Designing an Antibody Fv against a Helix-Turn-Helix Regulator

The site on this helix-turn-helix transcriptional regulator from Eubacteriales posed a mixed chemical problem. Nonpolar side chains lay among acids, bases and amides, so a binder had to cover hydrophobic surface without stranding polar groups away from water. All structures and binding effects were computed, and none was measured.

Target sequence: MISYKPLWKLLIDHNMTKTDLQRAIKCSSNTIGKMTRGETISMKNLIEICELFNCQLSDIAIIENDKKIIEND

Starting Fv: VH: EVQLQQSGPELVKPGASVKMSCKASGYSITDSFMHWVKQKPGQGLEWIGYILPFNGNTKYNEKFKGKATLTSDKSSSTAYMELSSLTSEDSAVYYCARQAKEYYWGQGTLVTVSA VL: DIVMTQSPATLSVTPGDRVSLSCRASQSIGSSLHWYRQKSHESPRLLIKYASQLMSGIPSRFSGSGSGSDFTLSINSVEPEDVGVYYCQNNRHFPYTFGSGTKLEIK

Structure prediction before any mutation:
């Protein structure tokens, strides 16, 4: 399961909104919506985000186990 | 070719303000962050802050809040930095630098604060 | 603020030497570390971004390594044109602080 939580923190640190990101990388609102819902987006979009912030993929997205089932902690 | 052309040297009196420019050519200024860096004579580099010209958002090193003001003009592809209440500690070369997949630095603007 | 500590302050070498420049961050910055060279009377030039990514047009004798808080710039065979001051920069956390520099000179 992909998580964009690192990207959302990066936006906050840079005083940017999701709309600011959309405009800066010139992507569709659907692309922003996919990231908000934790869905995959094109590698092209991921590369553009990394180039904007001069960072790596791991700085904007991580792979999380979807372990919502907490049996015994 | 991407180039950042900075305005010429400034000789100013203490207490005054100065506004310097950084004109971009070979790309749209709105495509990337523009950083500003200070270097006092014979010394190292200090990060001042950046502006994202697309929306005017800025981030400042706390040391330079109230000293430096970053702005931009999209139509002329120019970024600006204004330094206020100048003292001798502000005498330095000031660089603009474009942050994107490639980095470009301006040639620097020398500011000399002298009574 | 993250303090970037560079050593040595000055490095005097003979052409052909293999050299290593050290940069240490006061806290982890992952791989968000840039290396610059500034020649006399010039603006800085980015050599390596993100600890190890060599920029276009930079000779392959330059390399970078490290992550977390300890980073190294290596030149595997120094040439006279490599003289200058080398700076590392934290690019992970604001403010994006620079190290104090390592001056590379030919003896």
């Amino acid at each position: 399961m992909i998580s964009y939580k690192p990207l959302w923190k990066l936006l906050i640190d840079h005083n940017m909104t999701k709309t600011d990101l959309q405009r800066a990388i010139k992507c569709s609102s659907n692309t922003i919506g996919k990231m908000t819902r934790g869905e995959t987006i094109s590698m092209k979009n991921l590369i553009e985000i990394c180039e904007l912030f001069n960072c790596q993929l791991s700085d904007i997205a991580i792979i999380e186990n979807d372990k919502k089932i907490i049996e015994n902690d | 070719e991407v180039q950042l052309q900075q305005s010429g040297p400034e000789l100013v009196k203490p207490g005054a303000s100065v506004k310097m420019s950084c004109k971009a050519s070979g790309y749209s200024i709105t495509d990337s962050f523009m950083h500003w860096v200070k270097q006092k004579p014979g010394q190292g580099l200090e990060w001042i802050g950046y502006i994202l010209p697309f929306n005017g958002n800025t981030k400042y090193n706390e040391k330079f809040k109230g000293k430096a003001t970053l702005t931009s003009d999209k139509s002329s592809s120019t970024a600006y930095m204004e330094l206020s209440s100048l003292t001798s500690e502000d005498s330095a070369v000031y660089y603009c630098a474009r942050q994107a997949k490639e980095y470009y630095w301006g040639q620097g603007t020398l500011v000399t604060v002298s009574a | 603020d993250i303090v970037m500590t560079q050593s040595p302050a000055t490095l005097s070498v003979t052409p052909g030497d293999r050299v290593s420049l050290s940069c240490r961050a006061s806290q982890s910055i992952g791989s968000s570390l840039h290396w610059y060279r500034q020649k006399s009377h010039e603006s800085p030039r980015l050599l390596i971004k993100y600890a190890s990514q060599l920029m276009s047009g930079i000779p392959s004798r330059f390399s970078g390594s490290g992550s977390g808080s300890d980073f190294t710039l290596s030149i595997n065979s120094v040439e006279p044109e490599d003289v200058g001051v080398y700076y590392c920069q934290n690019n992970r956390h604001f403010p994006y602080t620079f190290g104090s520099g390592t001056k590379l000179e030919i003896k």

Numbering is sequential along each chain. Binder residues carry H: (heavy) or L: (light), and target residues have no prefix. Each design was made from, and compared with, the best so far, called the template.

1. With H:L52Y, recognition of the target was predicted to continue much as before. This CDR-H2 leucine had rested against M16, and tyrosine also reached the target's L52. The ring was accommodated without evident benefit, and the template stood.

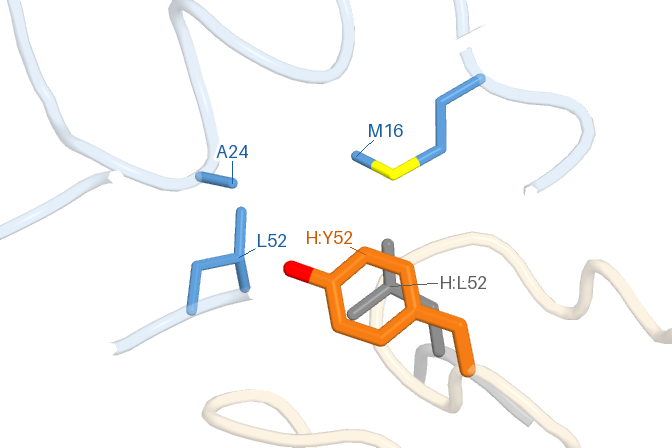
H:L52Y beside M16, A24 and L52, with the old side chain gray, the new one orange and target residues blue. These views use one predicted model apiece and draw its polar contacts as dashes; a bond that most other predictions lack is treated as absent in the text.

2. For H:A100R with L:Y50H, the prediction was improved binding. In CDR-H3, alanine had only grazed E51 and N54, whereas arginine formed a salt bridge with E48, hydrogen-bonded to the A24 backbone and lay against E51 and L52. In CDR-L2, histidine kept contact with C55 and Q56 and added N54, but gave up tyrosine's hydrogen bond to D59. The H:D31 salt bridge to K26 also disappeared. Arginine's reach and charge plausibly suited this acidic stretch, although neither edit was isolated. Both entered the template.

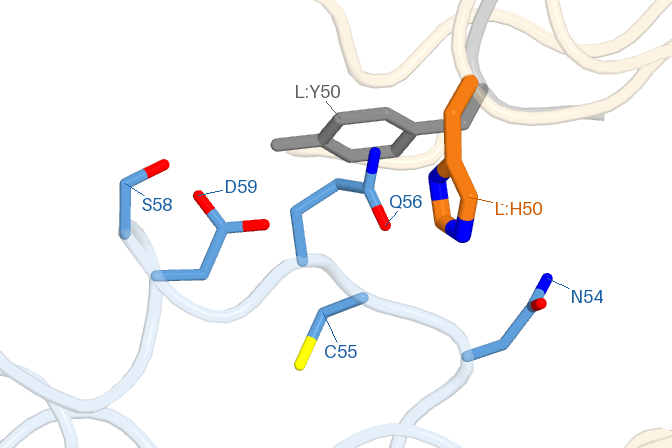
L:Y50H beside N54, C55, Q56, S58 and D59.

3. H:F54L was expected to strengthen binding. Leucine covered the same helical residues as the CDR-H2 phenylalanine, D20, R23 and A24, while framework H:K74 came near the like-charged R23. These contacts did not explain the gain, though a smaller side chain may have fitted the helix more easily. The edit was kept.

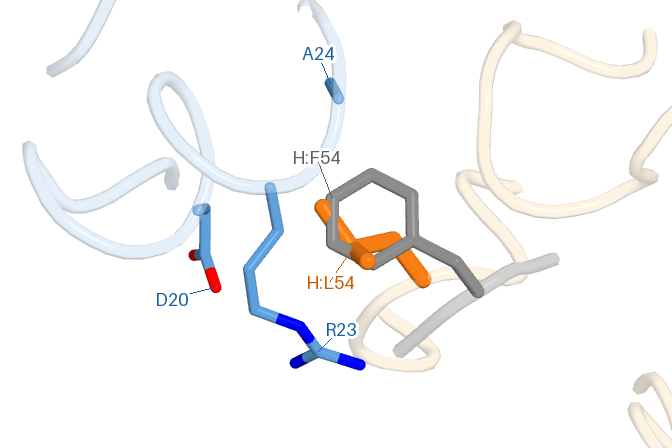
H:F54L beside D20, R23 and A24.

4. Carrying H:F33R and L:H50S, the binder was greatly impaired in predicted binding. The CDR-H1 phenylalanine had nestled against H14, L52 and F53, but arginine offered only a hydrogen bond to the L52 backbone. Serine likewise traded packing along N54, C55 and Q56 for a hydrogen bond to Q56, and H:Y50 gained one to H14. Polar bonds apparently could not replace the lost packing, and the design was discarded.

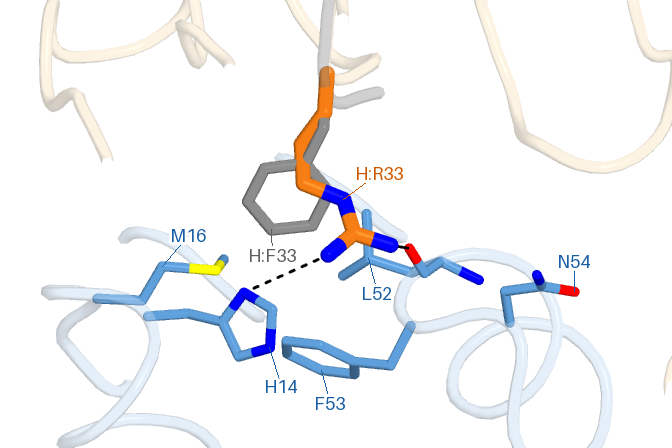
H:F33R beside H14, M16, L52, F53 and N54.

5. When H:L52V was made, modelled recognition deteriorated. Valine no longer reached M16 and merely brushed H14, while H:F33 lost contact with L52 and H:L54 with A24. Since leucine and tyrosine had both served, the position seemed to need enough length to meet the methionine. Leucine stayed.

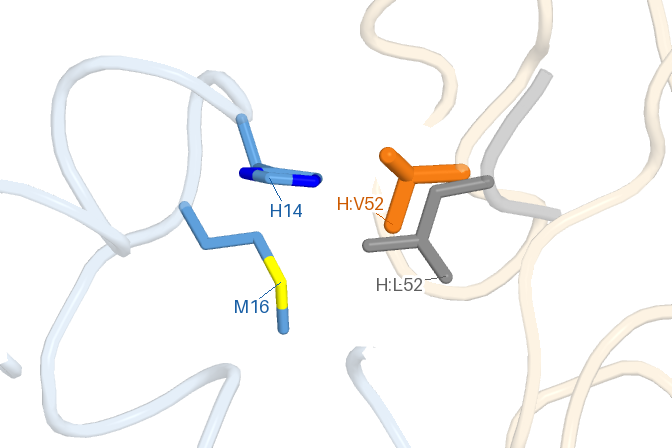
H:L52V beside H14 and M16.

6. The computed result for H:D31T, H:Y50M and L:F94Y was poorer binding. Threonine settled against A24, which aspartate had hardly met, and methionine preserved the packing on H14. The CDR-L3 tyrosine also kept H14, adding a hydrogen bond to it and contact with D13. Nothing in these contacts accounted for the decline, and no edit was retained.

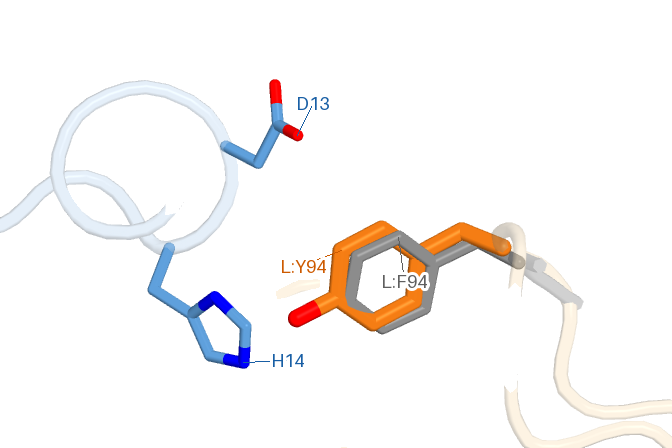
L:F94Y beside D13 and H14.

7. H:S28T, H:E102Y and L:M55V were expected to leave binding about unchanged. None of these positions engaged the target steadily, before or after, which probably explained the indifference. H:N55 and H:N57 lost packing on D20 and N15 at no apparent cost. The template stood.

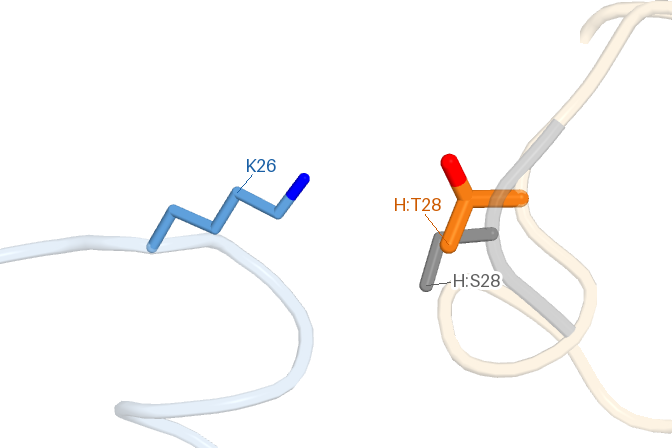
H:S28T shown with K26.

8. Bearing H:F33V and H:Q99T, the binder fell far below the template in predicted binding. Valine lost the ring's hold on H14, L52 and F53. In CDR-H3, threonine replaced glutamine's packing on N54 with a backbone hydrogen bond, and H:D31 regained K26. Nonpolar character alone seemed insufficient at H:33, though the second edit may have contributed. Both were dropped.

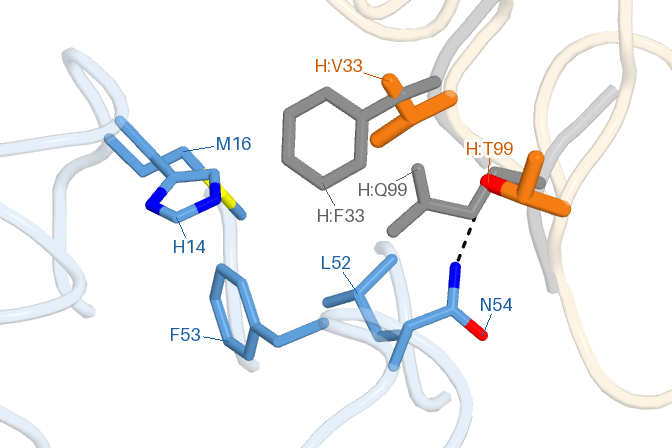
H:F33V and H:Q99T beside H14, M16, L52, F53 and N54.

9. With H:D31S and H:Y103M in place, computed recognition continued essentially unaltered. Serine lay against A24, previously only grazed, while methionine abandoned tyrosine's hydrogen bond and packing with N54. Either these contacts mattered little or their effects cancelled. Neither edit was adopted.

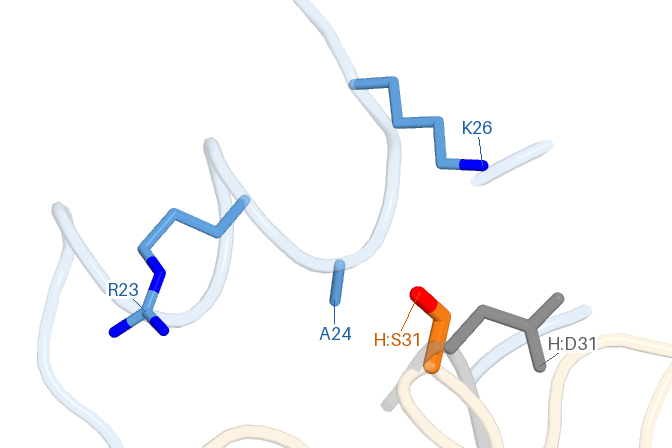
H:D31S beside R23, A24 and K26.

10. For H:F33I with H:N55D, the forecast was much poorer binding. No reliable binding mode emerged, so new contacts could not be assigned. The edits removed the ring from H14, L52 and F53, and placed a carboxylate where asparagine had hydrogen-bonded to D20 and the N15 backbone. Lost packing and repulsion from D20 were both plausible causes. The template was retained.

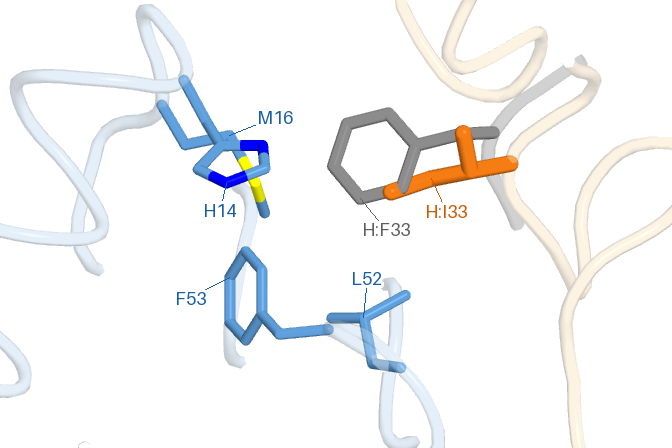
H:F33I shown with H14, M16, L52 and F53.

11. H:Y50Q and H:Y103W were expected to strengthen binding. Yet glutamine only skimmed H14, on which the CDR-H2 tyrosine had packed, and tryptophan exchanged a hydrogen bond and packing with N54 for a glancing contact. L:Y96 gained a hydrogen bond to H14, perhaps in compensation, but the contacts gave no clear explanation. Both edits were carried forward.

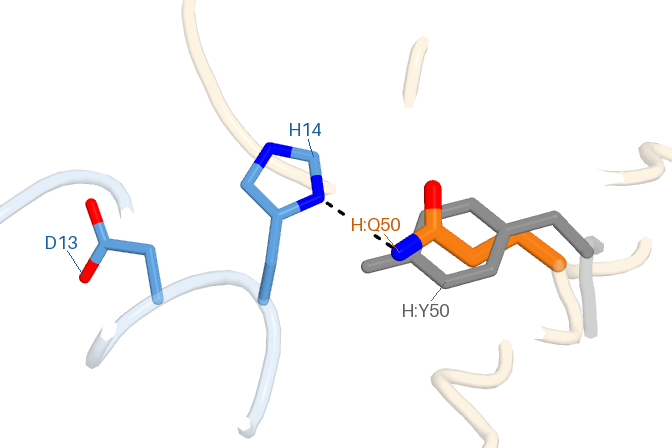
H:Y50Q beside D13 and H14.

12. Carrying H:D31L, H:S32A and H:K101P, the binder was impaired in modelled binding. Leucine gained packing on A24 and K26, while alanine lost serine's faint contact with L52. Proline, which lacks an amide hydrogen, kept neither lysine's backbone hydrogen bond with E51 nor its packing there. H:Q99 released the F53 backbone as L:N91 engaged that of N54. A disturbed CDR-H3 may have been responsible, but no edit was isolated, and none was kept.

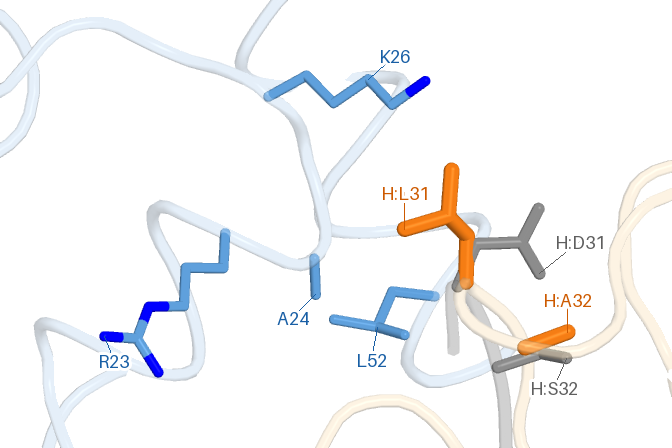
H:D31L and H:S32A beside R23, A24, K26 and L52.

13. After H:K59H, H:E102N and L:Q53S, predicted recognition remained about the same. Histidine lost lysine's hydrogen bond to the D13 backbone, serine lost glutamine's to Q56, and H:102 remained out of contact. Bonds from H:T58 to N15, H:Q99 to F53 and L:H34 to N54 also vanished. Such bonds may have been worth little because water could replace them. The template stood.

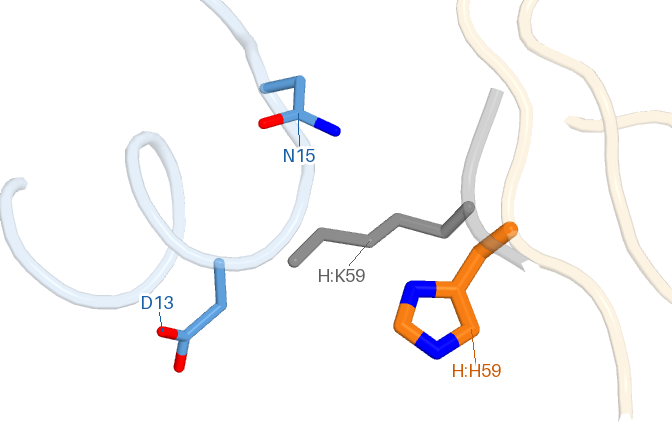
H:K59H beside D13 and N15.

14. The computed outcome of H:I29F, H:Q50Y and L:H50V was improved binding. The restored tyrosine packed on H14 again, valine covered N54, C55 and Q56 as histidine had, and H:29 stayed clear of the target. H:D31 gained A24 and its salt bridge with K26, and the H:R100 backbone bonded to N54, although hydrogen bonds to F53, N54 and Q56 were lost elsewhere. Because glutamine at H:50 had also featured in a gain, tyrosine could not be credited alone. All three edits were kept.

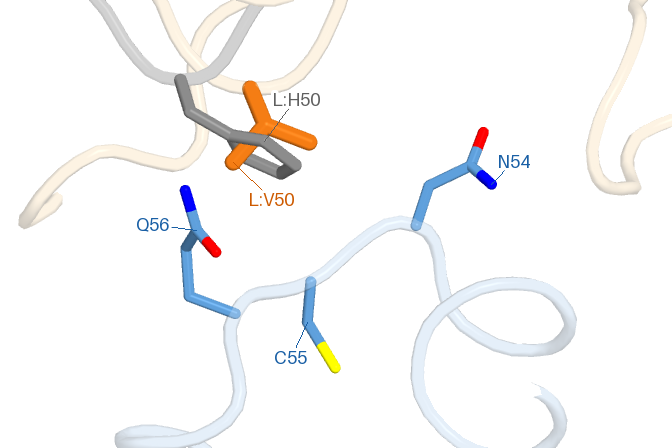
L:H50V beside N54, C55 and Q56.

15. H:L52F, H:K101P and H:E102Y were expected to strengthen binding. Phenylalanine extended leucine's contact from M16 to L52, and the new tyrosine just reached N54. Proline this time retained packing on E51, and both its backbone and that of H:Q99 bonded to N54, while H:R100, H:W103 and L:V50 lost contacts there. Given designs 1, 7 and 12, the benefit probably depended on the combination or the altered template. The edits were adopted together.

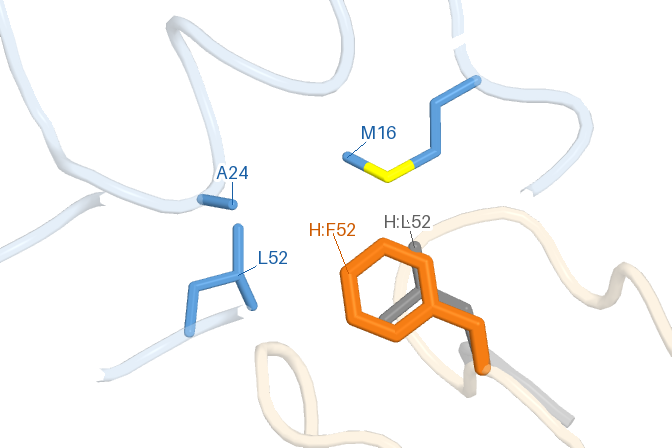
H:L52F beside M16, A24 and L52.

16. With L:R92K, the binder was practically unchanged in predicted binding. The CDR-L3 lysine formed a salt bridge with D59, which arginine had scarcely contacted. The cost of desolvating the charges may have offset their attraction, and arginine stayed.

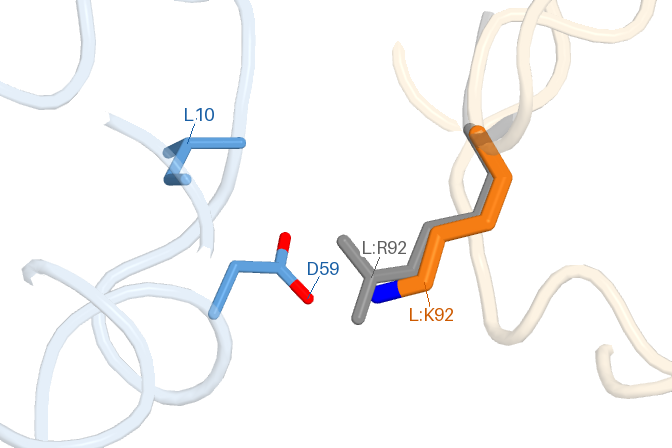
L:R92K shown with L10 and D59.

Design 15 was the best overall, with a confidently modelled interface and far better predicted binding than the start. It carried H:I29F, H:L52F, H:F54L, H:A100R, H:K101P, H:E102Y, H:Y103W and L:Y50V.

Final Fv: VH: EVQLQQSGPELVKPGASVKMSCKASGYSFTDSFMHWVKQKPGQGLEWIGYIFPLNGNTKYNEKFKGKATLTSDKSSSTAYMELSSLTSEDSAVYYCARQRPYWYWGQGTLVTVSA VL: DIVMTQSPATLSVTPGDRVSLSCRASQSIGSSLHWYRQKSHESPRLLIKVASQLMSGIPSRFSGSGSGSDFTLSINSVEPEDVGVYYCQNNRHFPYTFGSGTKLEIK

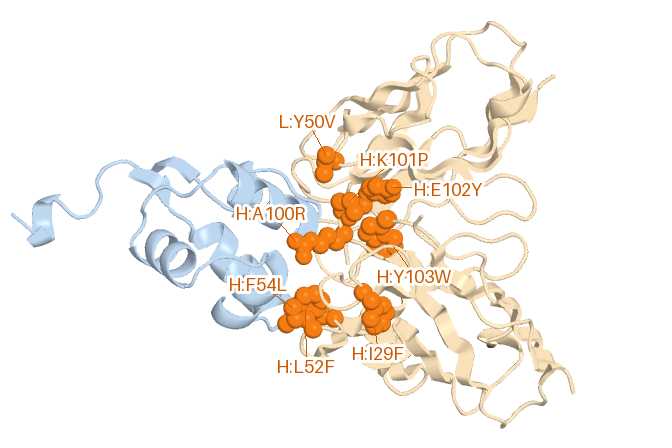
The final complex, with the target pale blue, the binder pale orange and side chains differing from the start as orange spheres.

The predictions favored a packed centre over H14, M16, L52 and F53. This meant phenylalanine at H:33 and a side chain long enough to reach M16 at H:52, with H:Y50 and L:F94 flanking H14. Leucine was preferred to phenylalanine at H:54, against D20, R23 and A24. Within combined edits, the predictions also favored arginine at H:100 facing E48, a CDR-H3 backbone bonded to N54, and valine at L:50 against Q56.

They discouraged shortening H:52 to valine and, most strongly, replacing H:F33: every such design fared far worse, although each carried a second edit. An acid at H:55, facing D20, was also suspect. Pairing a lysine with D59 brought no predicted gain, and several outlying hydrogen bonds appeared dispensable.